A histidine, the residue that carries the phosphoryl group in HPr proteins, sat in a loop at the binding site on this HPr family phosphocarrier protein from Ruminococcus sp. The binder was a 118-residue nanobody. All structures and effects on binding came from computation rather than experiment.

Target sequence: MVSKKVTLVNAQGFHMRPADDFVNAVKKFPCKVTMMHNGKSVNLMNKMFIIASAIKCGQEVEIICDGPEEEAALAELTGMIENGFGE

Starting nanobody: QVQLVESGGGLVQAGGSLRLSCAASRSNIRILEWGWYRQAPGKQRELVADITEEEGTSYADSVKGRFTIARDNAKNTAYLQMNSLKPEDTAVYYCNAFIKLGSLQELWGQGTQVTVSS

Modelled complex:
Amino acid sequence: MVSKKVTLVNAQGFHMRPADDFVNAVKKFPCKVTMMHNGKSVNLMNKMFIIASAIKCGQEVEIICDGPEEEAALAELTGMIENGFGE
Amino acid sequence: QVQLVESGGGLVQAGGSLRLSCAASRSNIRILEWGWYRQAPGKQRELVADITEEEGTSYADSVKGRFTIARDNAKNTAYLQMNSLKPEDTAVYYCNAFIKLGSLQELWGQGTQVTVSS
Repeated sequence: MVSKKVTLVNAQGFHMRPADDFVNAVKKFPCKVTMMHNGKSVNLMNKMFIIASAIKCGQEVEIICDGPEEEAALAELTGMIENGFGE
Repeated sequence: QVQLVESGGGLVQAGGSLRLSCAASRSNIRILEWGWYRQAPGKQRELVADITEEEGTSYADSVKGRFTIARDNAKNTAYLQMNSLKPEDTAVYYCNAFIKLGSLQELWGQGTQVTVSS
């Protein structure tokens, strides 16, 4: 199990496009992926739950990956957030 | 019982323009975000544009500079202005919205066909 805390840097935060990209990226990996925000887990099965969490620019999340390819998953998923989802 | 109704699709020549509209069936609801997706035959659905409640916009790289998303909150309507259309833009275009009506709900339109001929 590996984890990393990262801060959102894109101006609109976890809006529809980042949320959609993130959910699709999670689906590529066989490991369990958990995102924590303000002490609560965010459901990553549907972008709706990410959007409902209203995670803004400057706010921190923790990405937790547990299982096969956990290190590759953590690197890709946290990299997406650190790069501001290309925005 | 809120529905999204798309309009404005059709057949257009390359280099042409179309404006898609998506209207919510009720006027007195809060819409958090609007999105436009497209799906070409045999391809996965892709997000082409979205607009937040604060009117922040985002676009797929393939449409940047050509497409513009907008929202009219008074009419609970979103628009997609599509300029400089290419044959590669041919797809069914779907509007998507997240609303708060007591609970959070995700809504999808039934889609509108856009066909760009060369």

Numbering was sequential along each chain rather than by an antibody scheme. The site comprised target residues M16, R17, D20, K47, M48, I51 and A52 in helices, and Q12, H15, N46 and E87 in loops. All changes were made in the binder, each time to the best design so far.

## Design 1: G35L/F98G

G35L/F98G probably impaired binding. In the starting design, G35 of CDR1 grazed the target's M16, while F98 of CDR3 lay against M16, K47, M48 and I51. The variant could not be placed confidently on the target. Added bulk at position 35, loss of the ring at 98, or both may have been responsible.

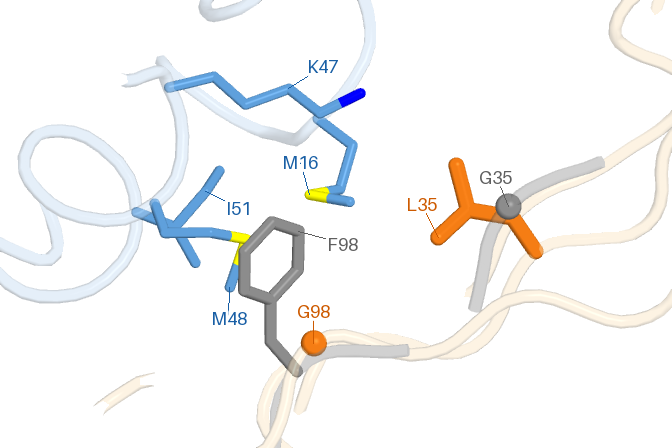
G35L/F98G near target M16, K47, M48 and I51, with old side chains in gray, new ones in orange and target residues in blue. Here and below, any dashes link polar atoms that lie close in one sampled model; the description keeps to bonds found in a majority of the models.

## Design 2: L104F/E106D

L104F/E106D greatly increased predicted affinity. In CDR3, L104 had touched target M48 and A52, whereas F104 touched only A52. The shorter D106 kept the salt bridge to K47 and also rested against M48.

Elsewhere, binder Y37 gained a hydrogen bond to target D20, and R17 acquired a hydrogen bond from the binder's V48 backbone and a salt bridge with D50. Binder E33 lost contact with I51, and Y37 and F98 with M16. This suggested that the nanobody had settled into a better polar fit, although neither change could be credited alone. Both were carried forward.

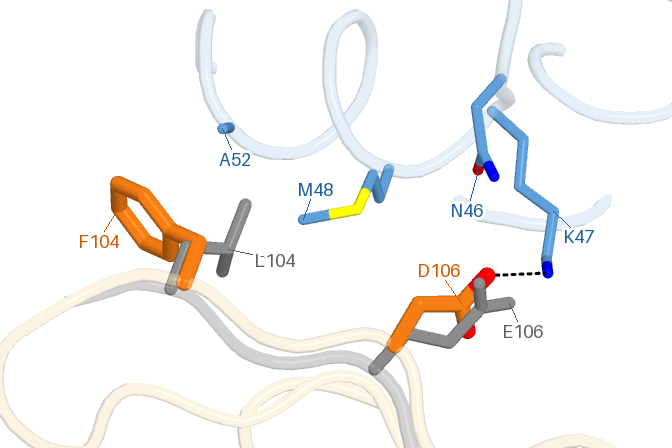
L104F/E106D beside target N46, K47, M48 and A52.

## Design 3: S58Q/Y59D

The computed interface for S58Q/Y59D was far worse than that of the best design so far. In CDR2, S58 had hydrogen-bonded to target R17, which Y59 only brushed. No reliable binding mode emerged, leaving it unclear whether the longer side chain at 58 or the replacement of a ring by a charge at 59 mattered more.

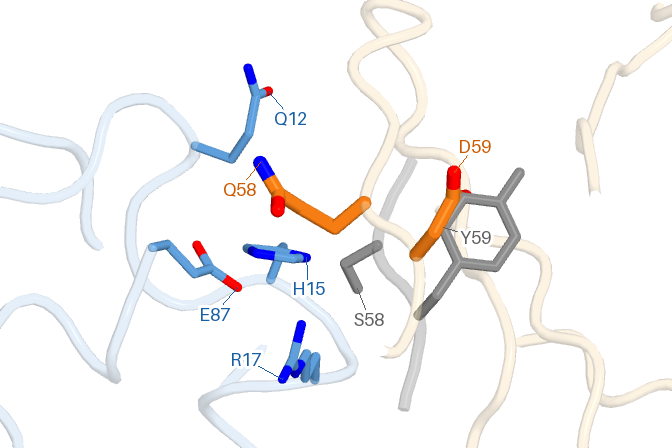
S58Q/Y59D with target Q12, H15, R17 and E87.

## Design 4: S58D/Q105E

The modelled grip of S58D/Q105E loosened. D58 replaced the serine's hydrogen bond to target R17 with a salt bridge and touched H15, but it also came close to the like-charged E87. Although binder Y37 regained M16, R17 lost its bonds to binder D50 and V48, so the new salt bridge may merely have displaced existing interactions. Position 105 in CDR3 remained at the fringe of target M48.

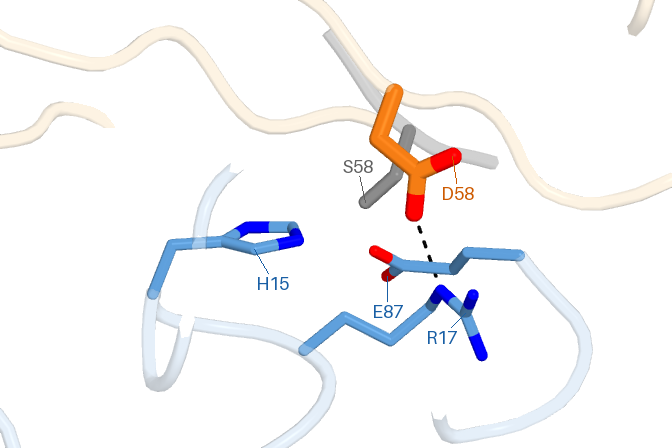
S58D among target H15, R17 and E87.

## Design 5: G56F

G56F was a probable improvement. The glycine in CDR2 had scarcely reached target Q12, whereas the phenylalanine lay against both Q12 and H15. A flat ring can cover amide and imidazole groups, and it probably filled space left empty beside this loop. The change was kept, with binder S58 now resting against R17 rather than hydrogen-bonding to it.

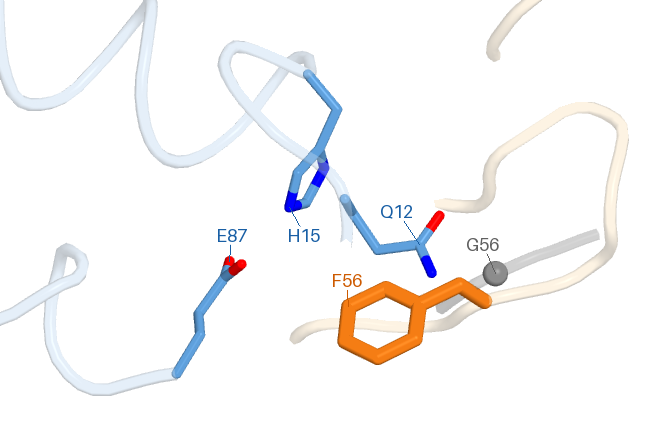
G56F with target Q12, H15 and E87.

## Design 6: S58W

S58W sharply decreased predicted affinity. The tryptophan extended the serine's contact with target R17 to H15 and E87, and binder D50 gained a hydrogen bond to the R17 backbone. However, framework residue Y37 lost its hydrogen bond to D20, while framework L47 lost both its contact with D20 and its backbone bond to R17. The large ring probably pushed the framework out of position.

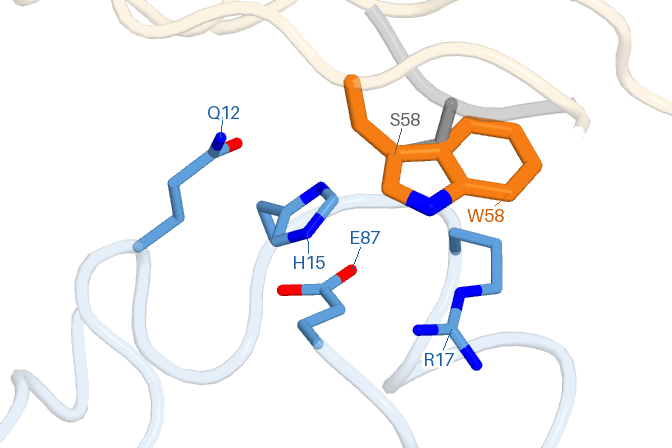
S58W with target Q12, H15, R17 and E87.

## Design 7: E53I/F98I

The computed interface for E53I/F98I was better than that of the best design so far. Position 53 in CDR2 made no lasting target contact as either residue. I98 kept the phenylalanine's contacts with target M48 and I51 but not A52, while binder F104 gained M48 and D106 formed a hydrogen bond to N46. The smaller hydrophobic side chain may have let CDR3 sit closer, though an indirect contribution from E53I could not be excluded. Both changes were retained.

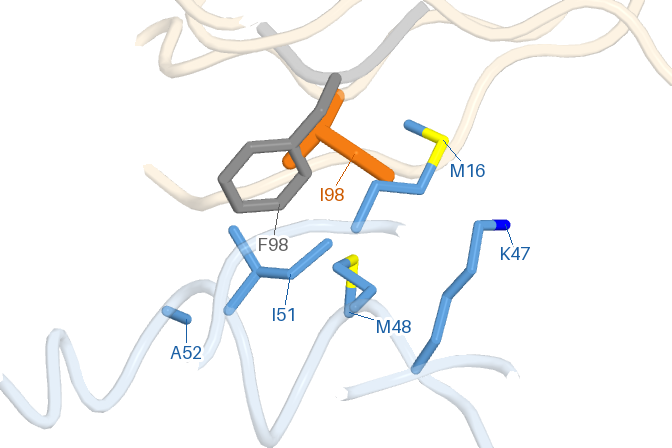
F98I with target M16, K47, M48, I51 and A52.

## Design 8: E33L/F104L

The predicted grip of E33L/F104L loosened markedly. E33 in CDR1 had lain against target H15 and M16 and hydrogen-bonded to the M16 backbone, while F104 covered M48 and A52. The variant had no dependable pose. Since leucine at 104 had supported an interface in the starting design, suspicion fell mainly on L33, whose side chain could not form that hydrogen bond.

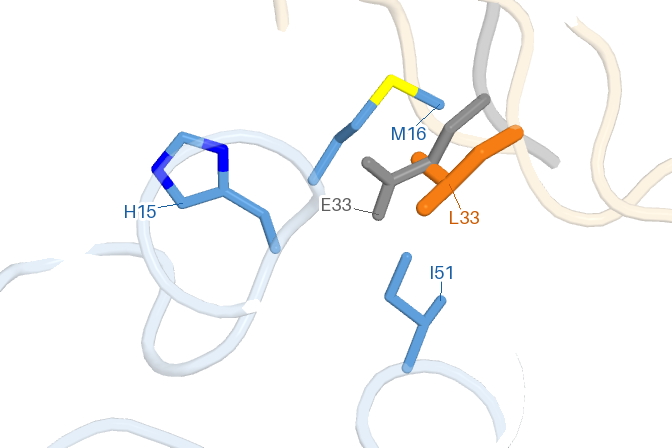
E33L beside target H15, M16 and I51.

## Design 9: D50T/I98A

D50T/I98A was a probable severe impairment. D50 in CDR2 had hydrogen-bonded to target H15, formed a salt bridge with R17 and touched M16; the neutral threonine kept only the M16 contact. A98 still reached I51 but no longer M48, and the binder's L47 backbone lost its bond to R17. Polar and hydrophobic contacts were thus removed together, and their costs could not be separated.

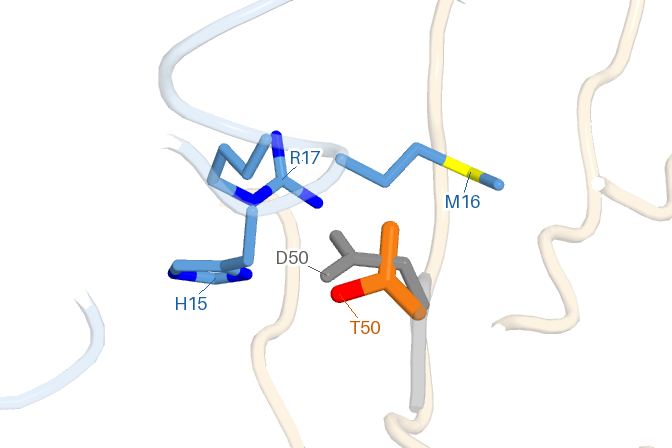
D50T facing target H15, M16 and R17.

## Design 10: G35S

G35S greatly decreased predicted affinity. Serine pressed against target M16 where glycine had hardly met it, and the hydrogen bond from the binder's L47 backbone to R17 disappeared. The absence of a side chain at 35 probably left room for the methionine, so that even a small addition disturbed the fit.

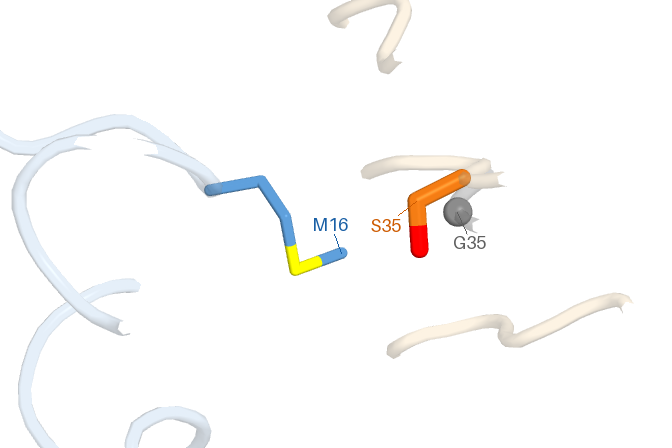
G35S next to target M16.

## Design 11: F56W/F104D

The modelled interface for F56W/F104D was much worse than that of the best design so far. W56 touched target Q12 but, despite its size, lost H15. D104 retained A52 but lost M48, placing a charge beside a nonpolar patch, where shedding water would be costly. Binder L47 also withdrew from D20. Either change could have accounted for the decline.

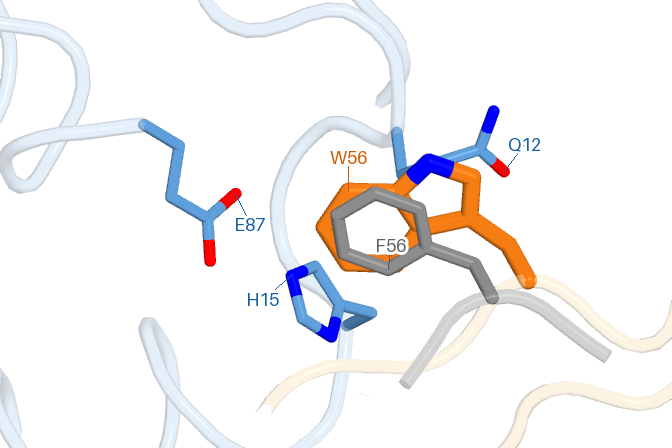
F56W with target Q12, H15 and E87.

## Design 12: G35L

With G35L alone, the predicted grip loosened considerably. A branched side chain replaced the glycine that skirted target M16, and the complex could not be modelled with confidence. Leucine would ordinarily suit a methionine neighbor, but both serine and leucine fared poorly here, pointing to a lack of space regardless of polarity.

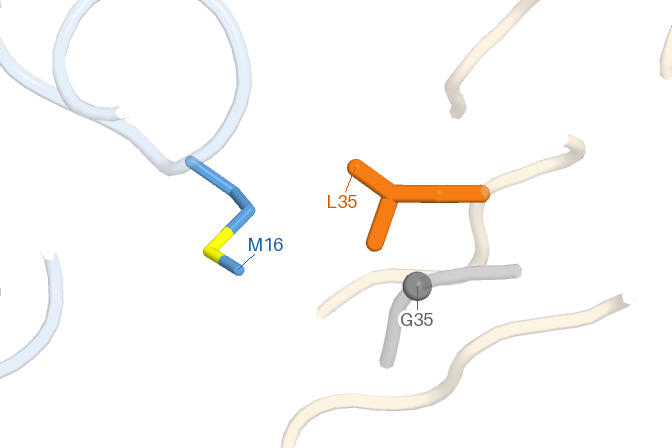
G35L next to target M16.

## Design 13: E33V

E33V probably impaired binding substantially. Valine kept the contact with target M16 but lost H15 and the hydrogen bond to the M16 backbone. Binder Y37 shifted its packing from K47 to M16, L47 left D20, and V48 lost its backbone bond to R17. The glutamate's reach and its ability to accept a hydrogen bond appeared to help position the wider interface.

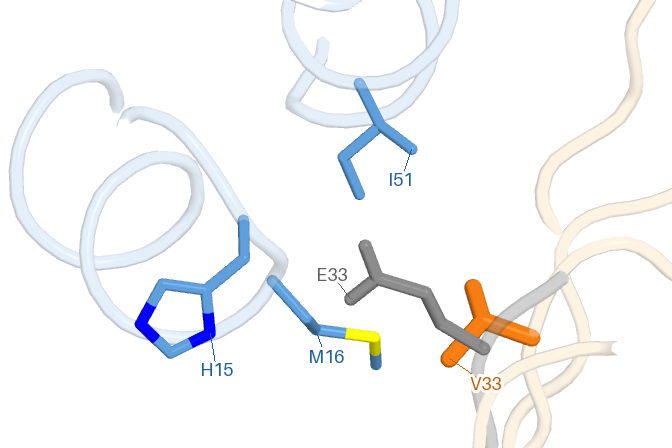
E33V beside target H15, M16 and I51.

## Design 14: Y59F/D106S

Y59F/D106S decreased predicted affinity. Position 59 remained marginal to target R17 after losing its hydroxyl. S106 still touched M48 but lacked the aspartate's salt bridge to K47 and hydrogen bond to N46. Those losses were the likelier explanation, although the two changes were not tested separately.

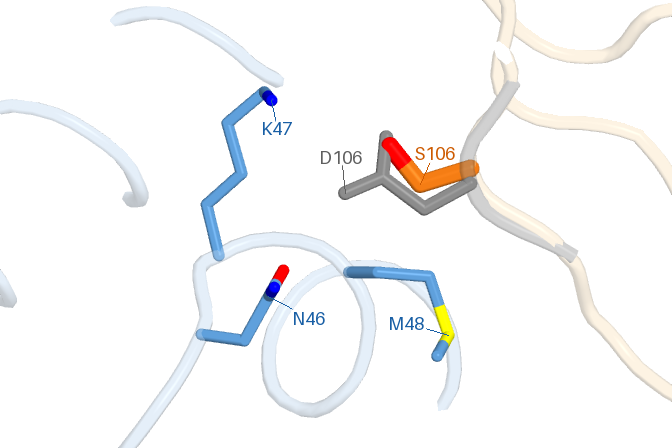
D106S with target N46, K47 and M48.

## Design 15: S58Q/Y59E

The computed interface for S58Q/Y59E was worse than that of the best design so far. Q58 kept the serine's contact with target R17, hydrogen-bonded to H15 and reached E87, while E59 stayed peripheral and formed no salt bridge with R17. The binder's V48 backbone lost its bond to R17. Extra contacts at 58 again coincided with a lost framework bond, though a role for Y59E remained possible.

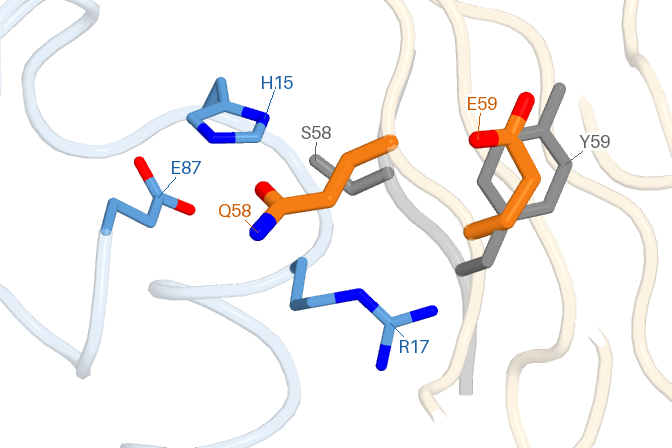
S58Q/Y59E with target H15, R17 and E87.

## Design 16: S58I

The modelled grip of S58I loosened sharply. Isoleucine met target H15 and E87 instead of R17. Binder L47 lost its contact with M16 and its backbone bond to R17, and Y37 no longer packed against K47. Acidic, neutral polar, aromatic and aliphatic replacements had now all appeared in poorer designs, suggesting that serine's small size was what suited this position.

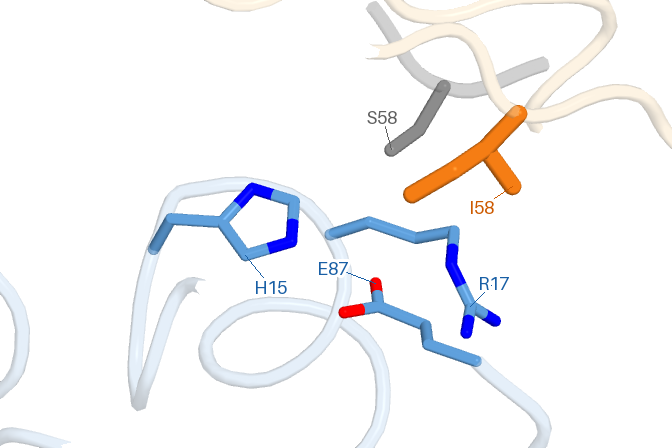
S58I among target H15, R17 and E87.

## Design 17: D50L

D50L was a probable major impairment. Leucine resembled aspartate in shape but could supply neither the hydrogen bond to target H15 nor the salt bridge to R17, and no credible pose was obtained. Together with the threonine variant, this suggested that position 50 needed its carboxylate and that packing against M16 was not enough.

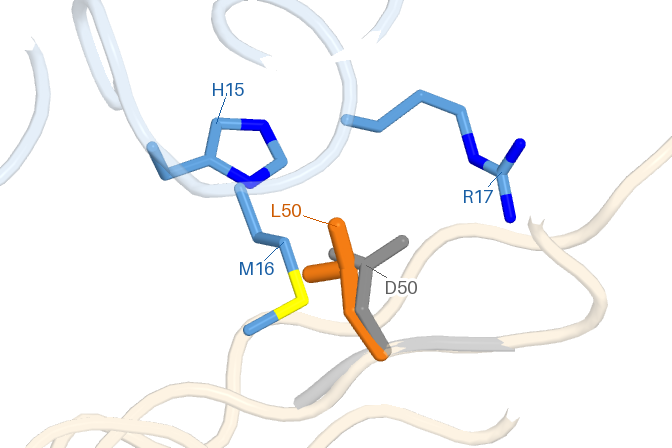
D50L, laid onto the earlier design's pose, with target H15, M16 and R17.

## Design 18: E33L/D106E

E33L/D106E strongly decreased predicted affinity. The changes removed the carboxylate that bonded to the target's M16 backbone and lengthened the one that engaged N46 and K47. The variant's position on the target was uncertain. Glutamate at 106 had paired with K47 in the starting design, whereas every replacement of E33 had fared poorly, making E33L the more plausible cause.

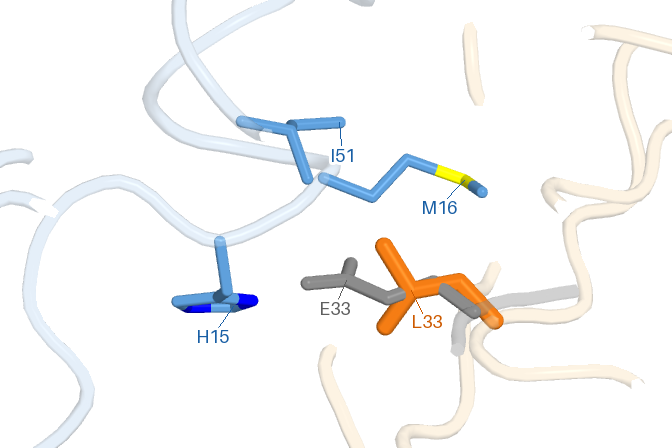
E33L with target H15, M16 and I51.

## Design 19: Q105I

The computed interface for Q105I was about equal to that of the best design so far. Glutamine and isoleucine alike only skimmed target M48, so the added hydrophobicity apparently found little to bury. The change was not adopted.

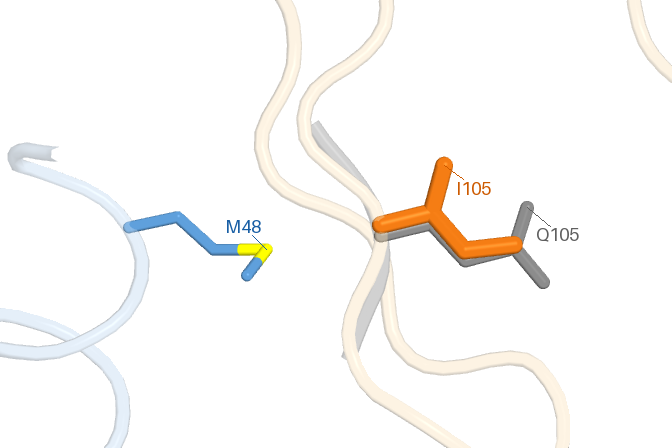
Q105I near target M48.

## Overall best design and requirements of the target

Design 7 was the best overall, carrying E53I/G56F/F98I/L104F/E106D. Its interface was modelled with confidence, and its predicted binding was far better than that of the starting nanobody.

Final sequence: QVQLVESGGGLVQAGGSLRLSCAASRSNIRILEWGWYRQAPGKQRELVADITIEEFTSYADSVKGRFTIARDNAKNTAYLQMNSLKPEDTAVYYCNAIIKLGSFQDLWGQGTQVTVSS

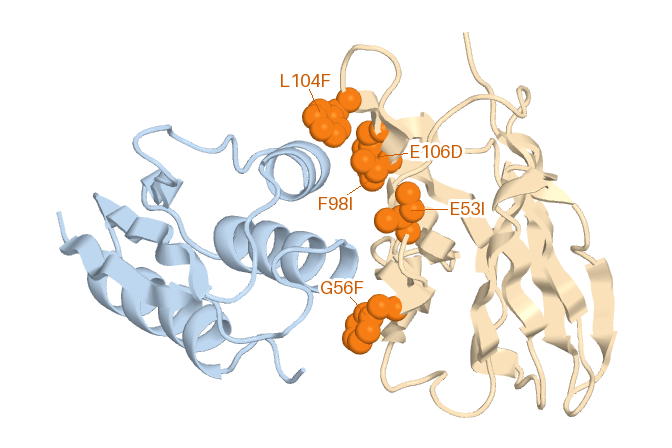
The final complex, with the target in pale blue, the binder in pale orange and side chains that differ from the start as orange spheres.

The predictions favored acidic binder residues at three positions: E33 for the target's M16 backbone, D50 for H15 and R17, and D106 for N46 and K47. Supporting these, binder Y37 hydrogen-bonded to D20 and K47, N96 to K47, and the L47 and V48 backbones to R17, while T52 rested on H15.

Nonpolar side chains were favored on either side of this polar network. Binder F56 covered the target's Q12 and H15, and I98 and F104 shared the patch formed by M48, I51 and A52. Of the retained changes, only G56F was tested alone. Position 105 appeared tolerant, and position 53 made no steady contact.

The predictions argued against removing the three carboxylates, and probably against stripping position 98 of its bulk or charging position 104. They also favored glycine at 35 and serine at 58, where larger side chains often added local contacts at the expense of the framework's hydrogen bonds to the target's R17.